# Shaping a minibinder for a WGR domain-containing protein

The target is a WGR domain-containing protein from Alphaproteobacteria, possibly just one domain of it. Its binding site combines strands bearing hydrophobic side chains, charged helical residues and the end of the chain.

Target sequence: MDILISYDIADGNPDAHEPLLTAAEKEGLLYVWKGANYVNRLPNTTLWGIFDSAEAANEAFDRALKKVGRDLGYTVKLEKRATTPMGSSLVTSDTRKKPETR

The starting design, a helical minibinder of 77 residues: MSKEELQQRYSAFAKRNGLSSEEAEEDFERFYGVYSGNAKNNPEAAIRMFDVLLAYRGDEDEKLILRFLRDFLKEAQ

This is the structural model for those sequences.
């Protein structure tokens, strides 16, 4: 099922926000989502993936968060997380691209 | 097909396209998680995710592994 995660993490030094996007990608959580005609950049603290459950998506997110903490040398604090199956969805983004046709 | 078999096939393909073994291994490990998380149980989901990544990535080396994995899944269907 399509799962959307919205989250807040505490600020830290070095910054954890961008490394989390990279680590989450390796776990199948992407910062982009395809609507009808475009691949859209999601809000900076929002990820999409396809998982068997919201719990499975949260487990993938937790693995990414742990990896970032190890890489940066401090525990990245998760302040908030909302995880939900996506229904019929609308995304507005100023950053979008046409799918590759090849 | 096993991860090791798929990785070997990609490594041969990448070598023909001018990537070093180190580059090929790094790229494969980076994107295999998208494949392994979705392809076993839902190959259409994995294809969707690779199409999304292909549209958003600008690096031709990254596109090589992404096309390889997507095309492999399409042919297996």
């Amino acid at each position: 099922m399509d799962i959307l995660i919205s989250y807040d993490i505490a600020d830290g030094n070095p910054d954890a926000h961008e490394p989390l996007l990279t680590a989450a990608e390796k776990e199948g959580l992407l910062y982009v989502w395809k609507g009808a005609n475009y691949v859209n950049r999601l809000p900076n603290t929002t990820l999409w993936g396809i998982f068997d459950s919201a719990e499975a998506a949260n487990e993938a997110f937790d693995r990414a968060l742990k990896k970032v903490g190890r890489d940066l040398g401090y525990t990245v604090k998760l302040e908030k997380r909302a995880t939900t199956p996506m229904g019929s969805s609308l995304v507005t983004s100023d950053t979008r691209k046409k799918p590759e046709t090849r | 097909m096993s991860k090791e078999e798929l990785q070997q096939r990609y490594s041969a393909f990448a070598k023909r396209n001018g990537l070093s073994s180190e580059e090929a291994e790094e790229d494969f490990e980076r994107f295999y998680g998208v494949y392994s998380g979705n392809a076993k149980n839902n190959p259409e989901a994995a294809i969707r995710m690779f199409d999304v990544l292909l549209a958003y990535r600008g690096d031709e080396d990254e596109k090589l592994i992404l096309r390889f994995l997507r095309d492999f899944l399409k042919e297996a269907q």

All structures and binding outcomes here are predictions from modeled complexes, not measurements. Each candidate alters the parent sequence, the best design so far. Target residues are labeled as such; all others are the binder's.

## Asn38 to Leu, Tyr56 to Phe, Arg57 to Ala

Asn38 grazes target Ile50, Tyr56 lies against a patch around target Val32 and Val39, and loop residue Arg57 pairs with target Glu25. Once these changes are in, predicted affinity is about unchanged, and the parent stays. Phe56 covers much the same patch, while the lost Arg57 salt bridge appears dispensable.

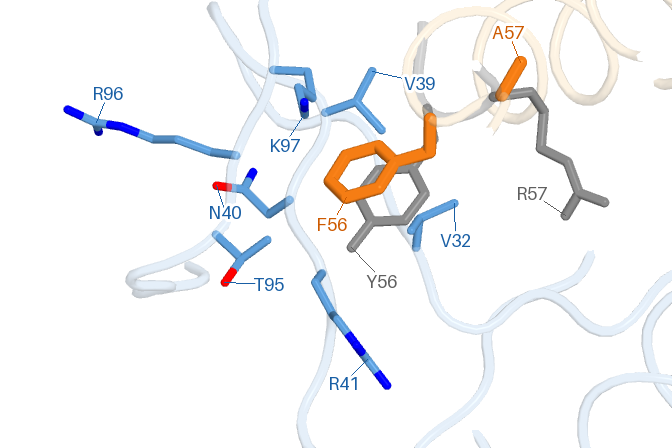
Tyr56 to Phe and Arg57 to Ala, old side chains gray and new ones orange, with target residues including Val32, Val39 and Arg41 in blue. Here and below, any dashes link polar atoms that lie close in one sampled model; some don't hold up in repeat predictions, and the text doesn't count them.

## Arg48 to Asn

Arg48, in helix 3, forms a salt bridge with target Asp2. When it comes to this change, predicted binding gets worse. The candidate has no reliable pose, but short, neutral Asn probably cannot replace that charge pair.

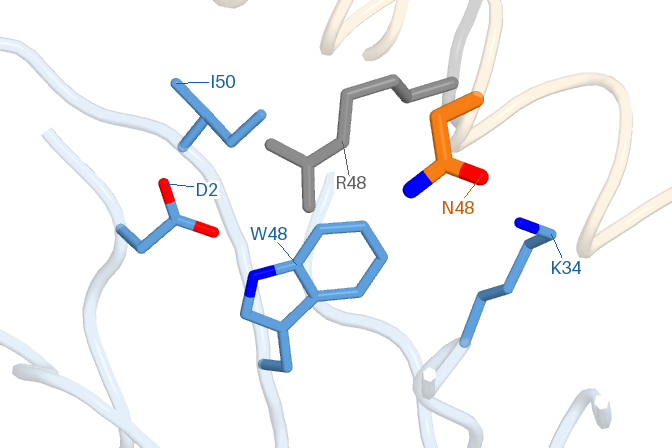
Arg48 to Asn, with target Asp2, Lys34 and Trp48.

## Leu53 to Asn, Ala55 to Asn

In helix 3, Leu53 rests on target Leu30, and Ala55 on target Val39 and Pro99. With the parent sequence as the baseline, the pair lowers predicted affinity. The new contacts are uncertain; polar amides may suit these hydrophobic neighbors poorly.

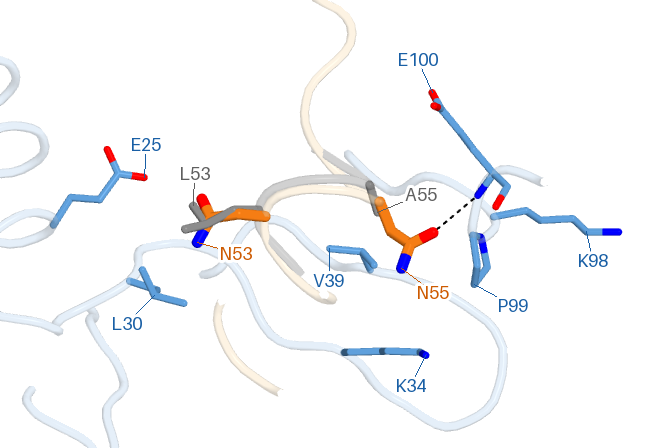
Leu53 to Asn and Ala55 to Asn, with target Leu30, Val39 and Pro99.

## Arg57 to Asp, Arg67 to Gln

Arg57 pairs with target Glu25, while Arg67, in helix 4, pairs with target Glu100 close to target Arg102. Relative to the parent sequence, this candidate is expected to bind about the same, and it is not kept. Neither new residue holds a contact. Relief of repulsion from target Arg102, or new Val34 packing against target Glu25, may offset the lost bridges.

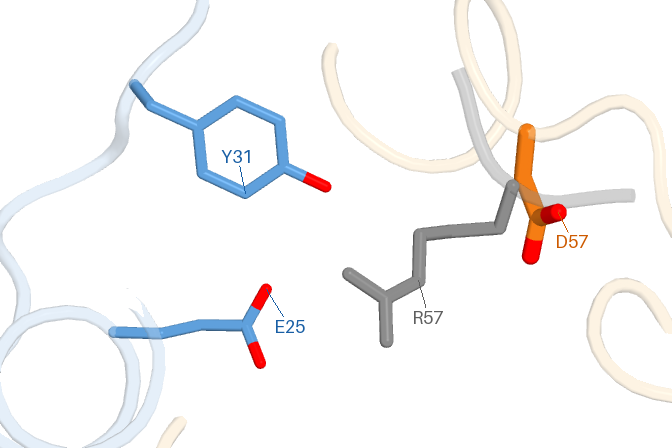
Arg57 to Asp, with target Glu25 and Tyr31.

## Ala45 to Met, Met49 to Asn, Tyr56 to Trp

Along helix 3, Ala45 touches target Ile50, Met49 meets target Gly28, Leu30 and Trp48, and Tyr56 covers its patch. Together the changes make a poorer predicted binder than the parent sequence. No dependable pose emerges to distinguish crowding at 45 or 56 from lost packing at 49.

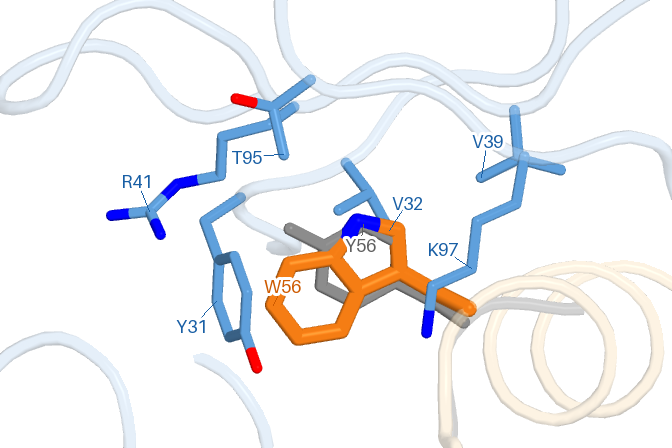
Tyr56 to Trp, with target Tyr31, Val32 and Val39.

## Gly37 to Arg, Met49 to Gln

Gly37, in helix 2, has no lasting target contact, while Met49 lies against target Gly28, Leu30 and Trp48. Once both changes are in, predicted affinity is much higher, and this becomes the parent sequence.

Gln49 still touches target Leu30 and Trp48 and adds a hydrogen bond to the backbone of target Gly28. Arg37 reaches target Phe51 despite the nearby positive charge of target Arg63, and Asn38 now bonds to the backbone of target Ile50. Satisfying backbone groups while preserving packing plausibly helps, though neither change can be credited alone.

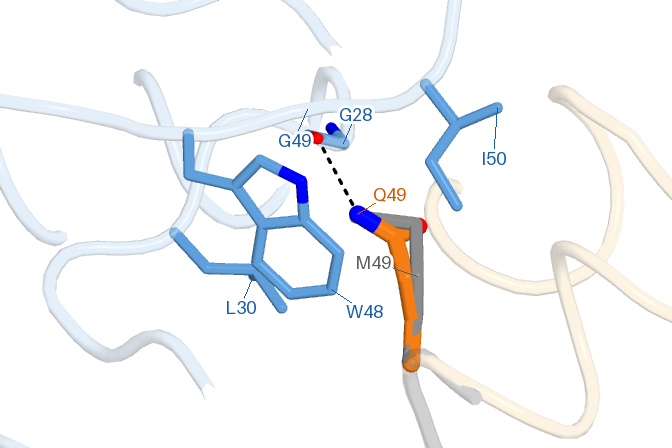
Met49 to Gln, with target Gly28, Leu30 and Trp48.

## Glu62 to Lys

Glu62 sits in helix 4 without a consistent target partner. With this charge reversal, predicted binding gets much worse. The binder's placement becomes uncertain, and direct contacts do not explain the loss.

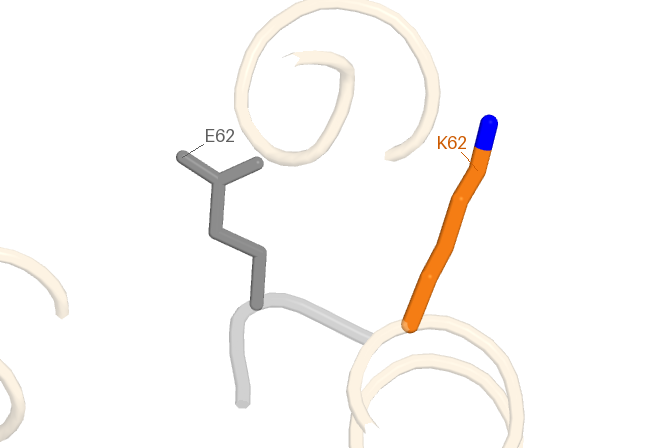
Glu62 to Lys, laid onto the parent's pose, with no target residue close enough to draw.

## Arg30 to Tyr, Ala55 to Asp, Arg70 to His

Arg30 pairs with target Glu25, Ala55 touches target Val39 and Pro99, and Arg70 sits near target Arg102. Against the parent baseline, these changes lower predicted affinity.

Tyr30 hydrogen-bonds to target Glu25, Asp55 pairs with target Arg102, and His70 only brushes that arginine. However, Asp55 also approaches negatively charged target Glu100, and Asn38 loses its backbone bond. Those costs may outweigh the gains.

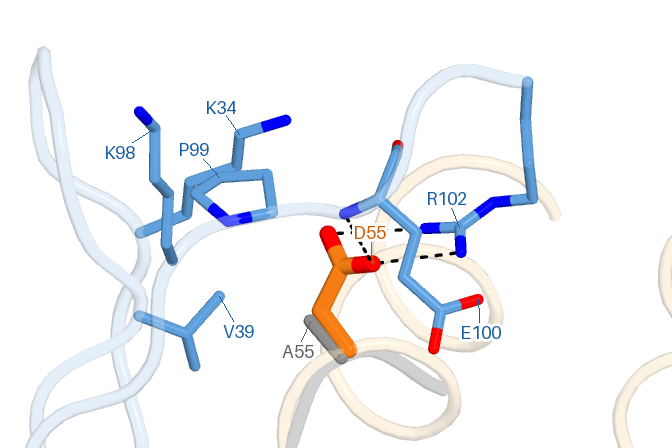
Ala55 to Asp, with target Val39, Pro99, Glu100 and Arg102.

## Arg37 to Trp, Ala45 to Phe

Arg37 leans on target Phe51, and Ala45 on target Ile50. Relative to the parent sequence, this candidate is expected to bind far worse. It lacks a trustworthy pose; two bulky rings may be too much for these adjacent spots.

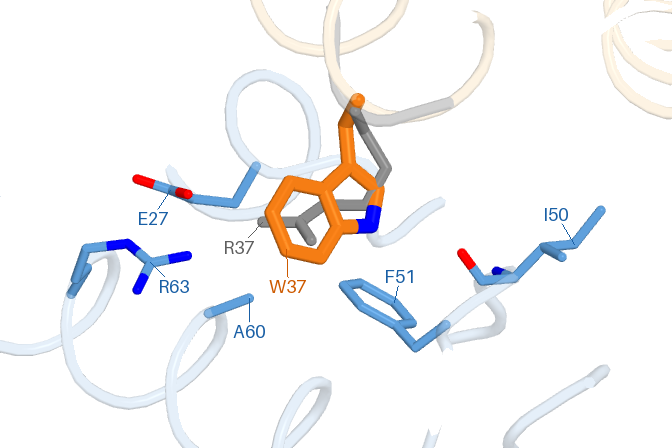
Arg37 to Trp, laid onto the parent's pose, with target Ile50, Phe51 and Arg63.

## Asn38 to Asp, Ala55 to Lys

Asn38 bonds to the backbone of target Ile50, and Ala55 sits against target Val39 and Pro99. These changes make a much poorer predicted binder than the parent sequence. The geometry is unresolved, but Asp lacks Asn's side-chain hydrogen bond donor, and Lys brings bulk and charge to a nonpolar contact. Either could hurt.

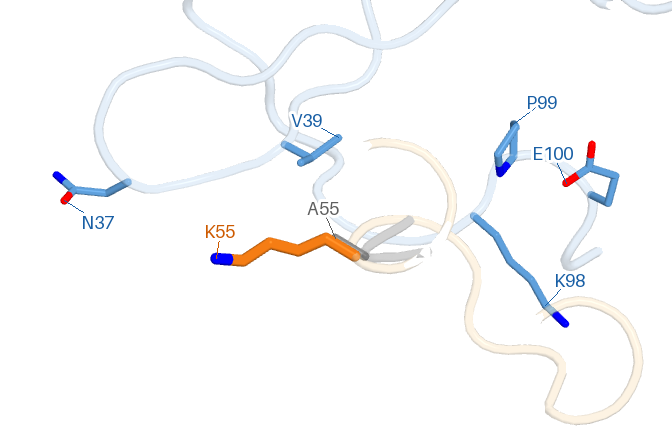
Ala55 to Lys, with target Val39, Lys98 and Pro99.

## Phe31 to Val, Gln49 to Lys, Tyr56 to Met

Phe31 touches target Glu25, Gln49 bonds to target Gly28, and Tyr56 covers the patch around target Val32. Once all three changes are in, predicted affinity is far lower. No clear arrangement emerges, and losing either ring or the Gln49 amide could be responsible.

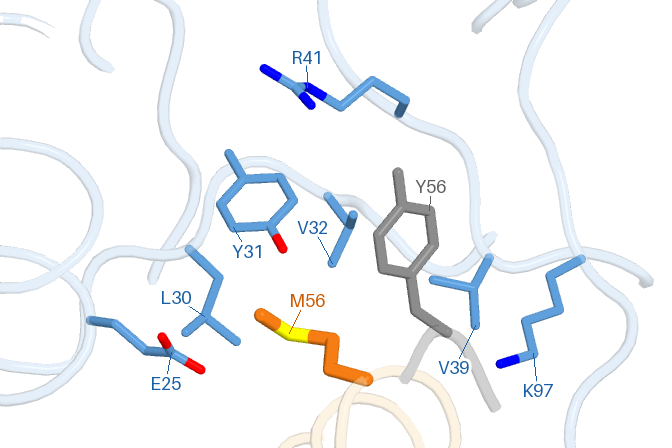
Tyr56 to Met, with target Val32, Val39 and Arg41.

## Ala45 to Gly

The methyl group of Ala45 rests on target Ile50. When it is removed, predicted binding gets better, and Gly45 joins the parent sequence. Gly45 hardly reaches target Ile50, but Asn38 and Gln49 now pack against that residue. Trimming one side chain seems to let its neighbors settle closer.

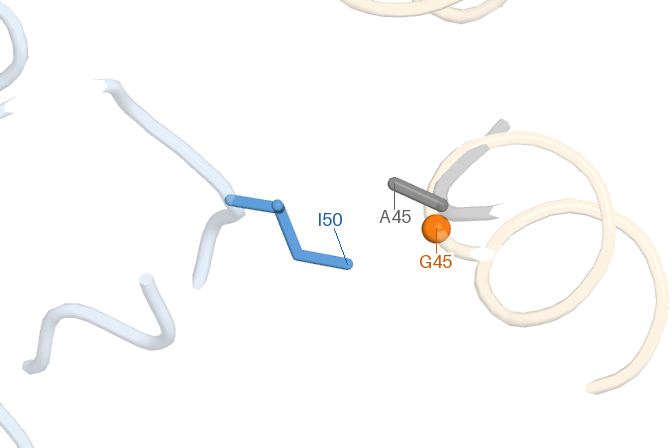
Ala45 to Gly, with target Ile50.

## Val52 to Ala, Tyr56 to Phe, Lys74 to Arg

Val52 contacts target Val32, Val39 and Trp48, next to the Tyr56 patch, while Lys74 in helix 4 has no regular partner. With the parent sequence as the baseline, the trio raises predicted affinity and is carried forward.

Ala52 retains only target Val39, Phe56 keeps most of the patch, and Arg74 bonds to the backbone of target Arg102. Arg48 gains packing against target Trp48 and a bond to the backbone of target Lys34. A smaller residue at 52 may allow this fit, though its share is not isolated.

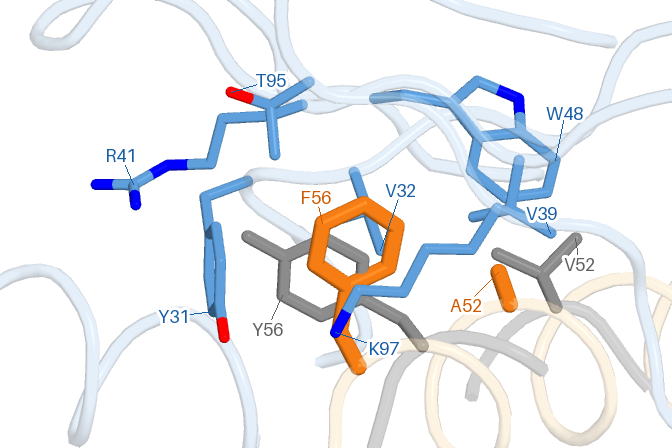
Tyr56 to Phe and Val52 to Ala, with target Val32, Val39 and Trp48.

## Arg67 to His

Arg67 forms a salt bridge with target Glu100. The candidate is expected to bind about as well as the parent sequence, which stays. His67 hydrogen-bonds to target Glu100 and Arg102, apparently an even trade.

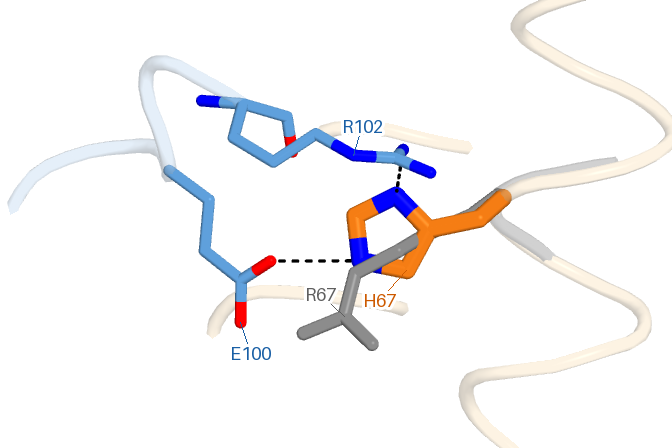
Arg67 to His, with target Glu100 and Arg102.

## Ala52 to Ile

Ala52 touches only target Val39. Relative to the parent sequence, Ile makes the design a poorer predicted binder. It also reaches target Val32, Lys34 and Trp48, but Arg48 loses its backbone bond to target Lys34, and Asp51 its packing there. The extra bulk probably displaces more useful interactions.

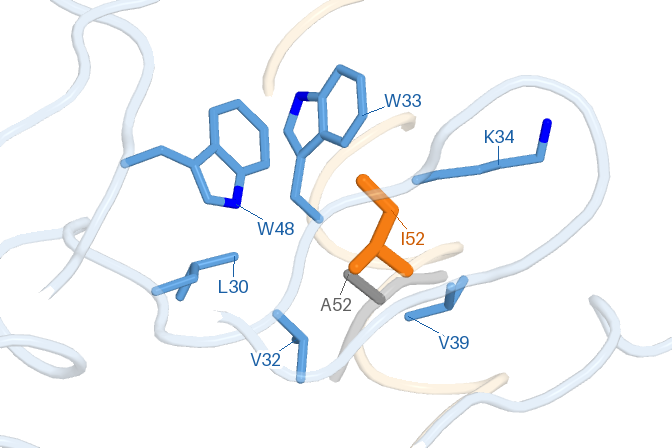
Ala52 to Ile, with target Val32, Lys34, Val39 and Trp48.

## Arg74 to His

Arg74 bonds to the backbone of target Arg102. Once His is in the sequence, predicted affinity is higher, and the change is kept. His74 lies against target Arg102, and Arg70 gains a bond to the backbone of target Glu100. A mostly neutral ring may suit an arginine neighbor better than another positive charge does.

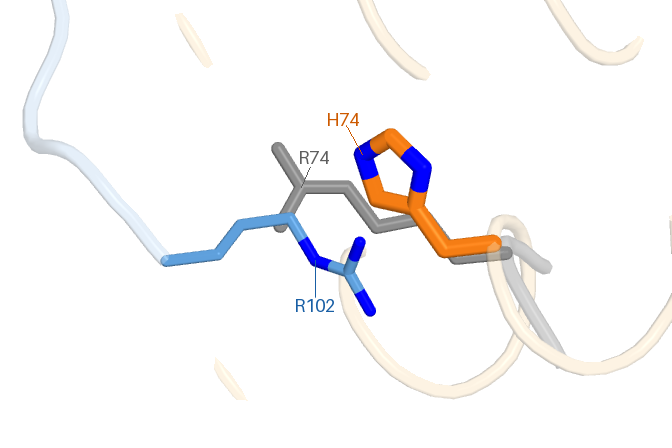
Arg74 to His, with target Arg102.

## Arg30 to Lys, Ala52 to Leu, Arg70 to Gln

Arg30 pairs with target Glu25, Ala52 touches target Val39, and Arg70 bonds to target Glu100. With these changes, predicted binding gets much worse. Lys30 loses the salt bridge, Gln70 switches to target Arg102, and Leu52 spreads across the strands while Arg48 and Asp51 lose contacts with target Lys34. The resemblance to Ile52 suggests crowding, although all three changes may contribute.

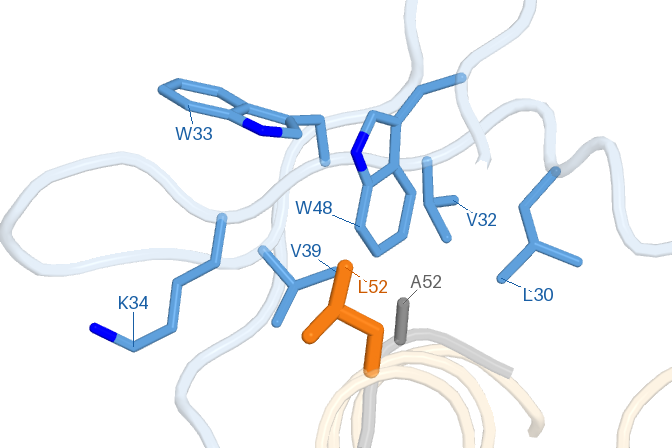
Ala52 to Leu, with target Val32, Trp33, Lys34 and Trp48.

## Phe31 to Lys

Phe31, in helix 2, now only skims target Glu25. Relative to the parent sequence, this candidate is expected to bind far worse. Lys31 pairs with target Glu25, but Arg30 loses its own bridge there, and Asn38 and Arg70 lose their backbone bonds. The ring may support the binder's shape in a way Lys cannot.

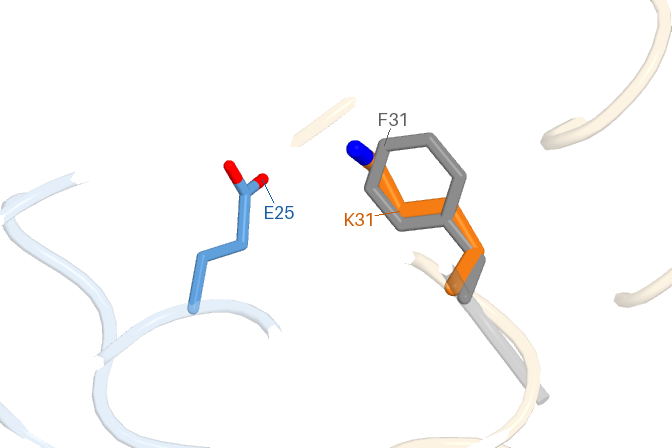
Phe31 to Lys, with target Glu25.

## What this target wants from a binder

The best design carries Gly37 to Arg, Ala45 to Gly, Met49 to Gln, Val52 to Ala, Tyr56 to Phe and Lys74 to His. It is predicted to bind far better than the start, with a confidently modeled interface.

Final sequence: MSKEELQQRYSAFAKRNGLSSEEAEEDFERFYGVYSRNAKNNPEGAIRQFDALLAFRGDEDEKLILRFLRDFLHEAQ

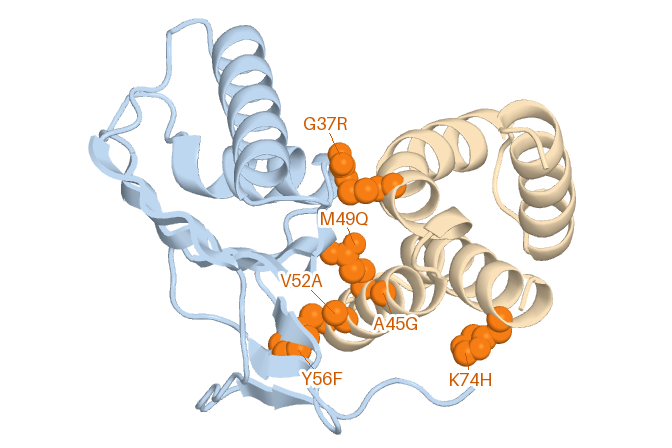
The whole final complex, target pale blue and binder pale orange, with side chains that differ from the start as orange spheres.

The predictions favor a close fit along helix 3: small residues at 45 and 52, Ala55 and Leu53 against hydrophobic neighbors, and Phe or Tyr at 56. Polar anchors hold that fit, with Arg48 pairing with target Asp2, and Gln49 and Asn38 bonding to the target backbone. At the edges, the models favor Arg37 against target Phe51, Arg30 beside target Glu25, Arg70 at target Glu100 and His74 against target Arg102. The salt bridges at 57 and 67 appear replaceable.

The predictions argue against bulk at 52, probably also bulk at 45 and charge at 55, and against Lys in place of Phe31 or Glu62. Extra contacts at one position tend not to pay when they cost other residues their hydrogen bonds to the target backbone.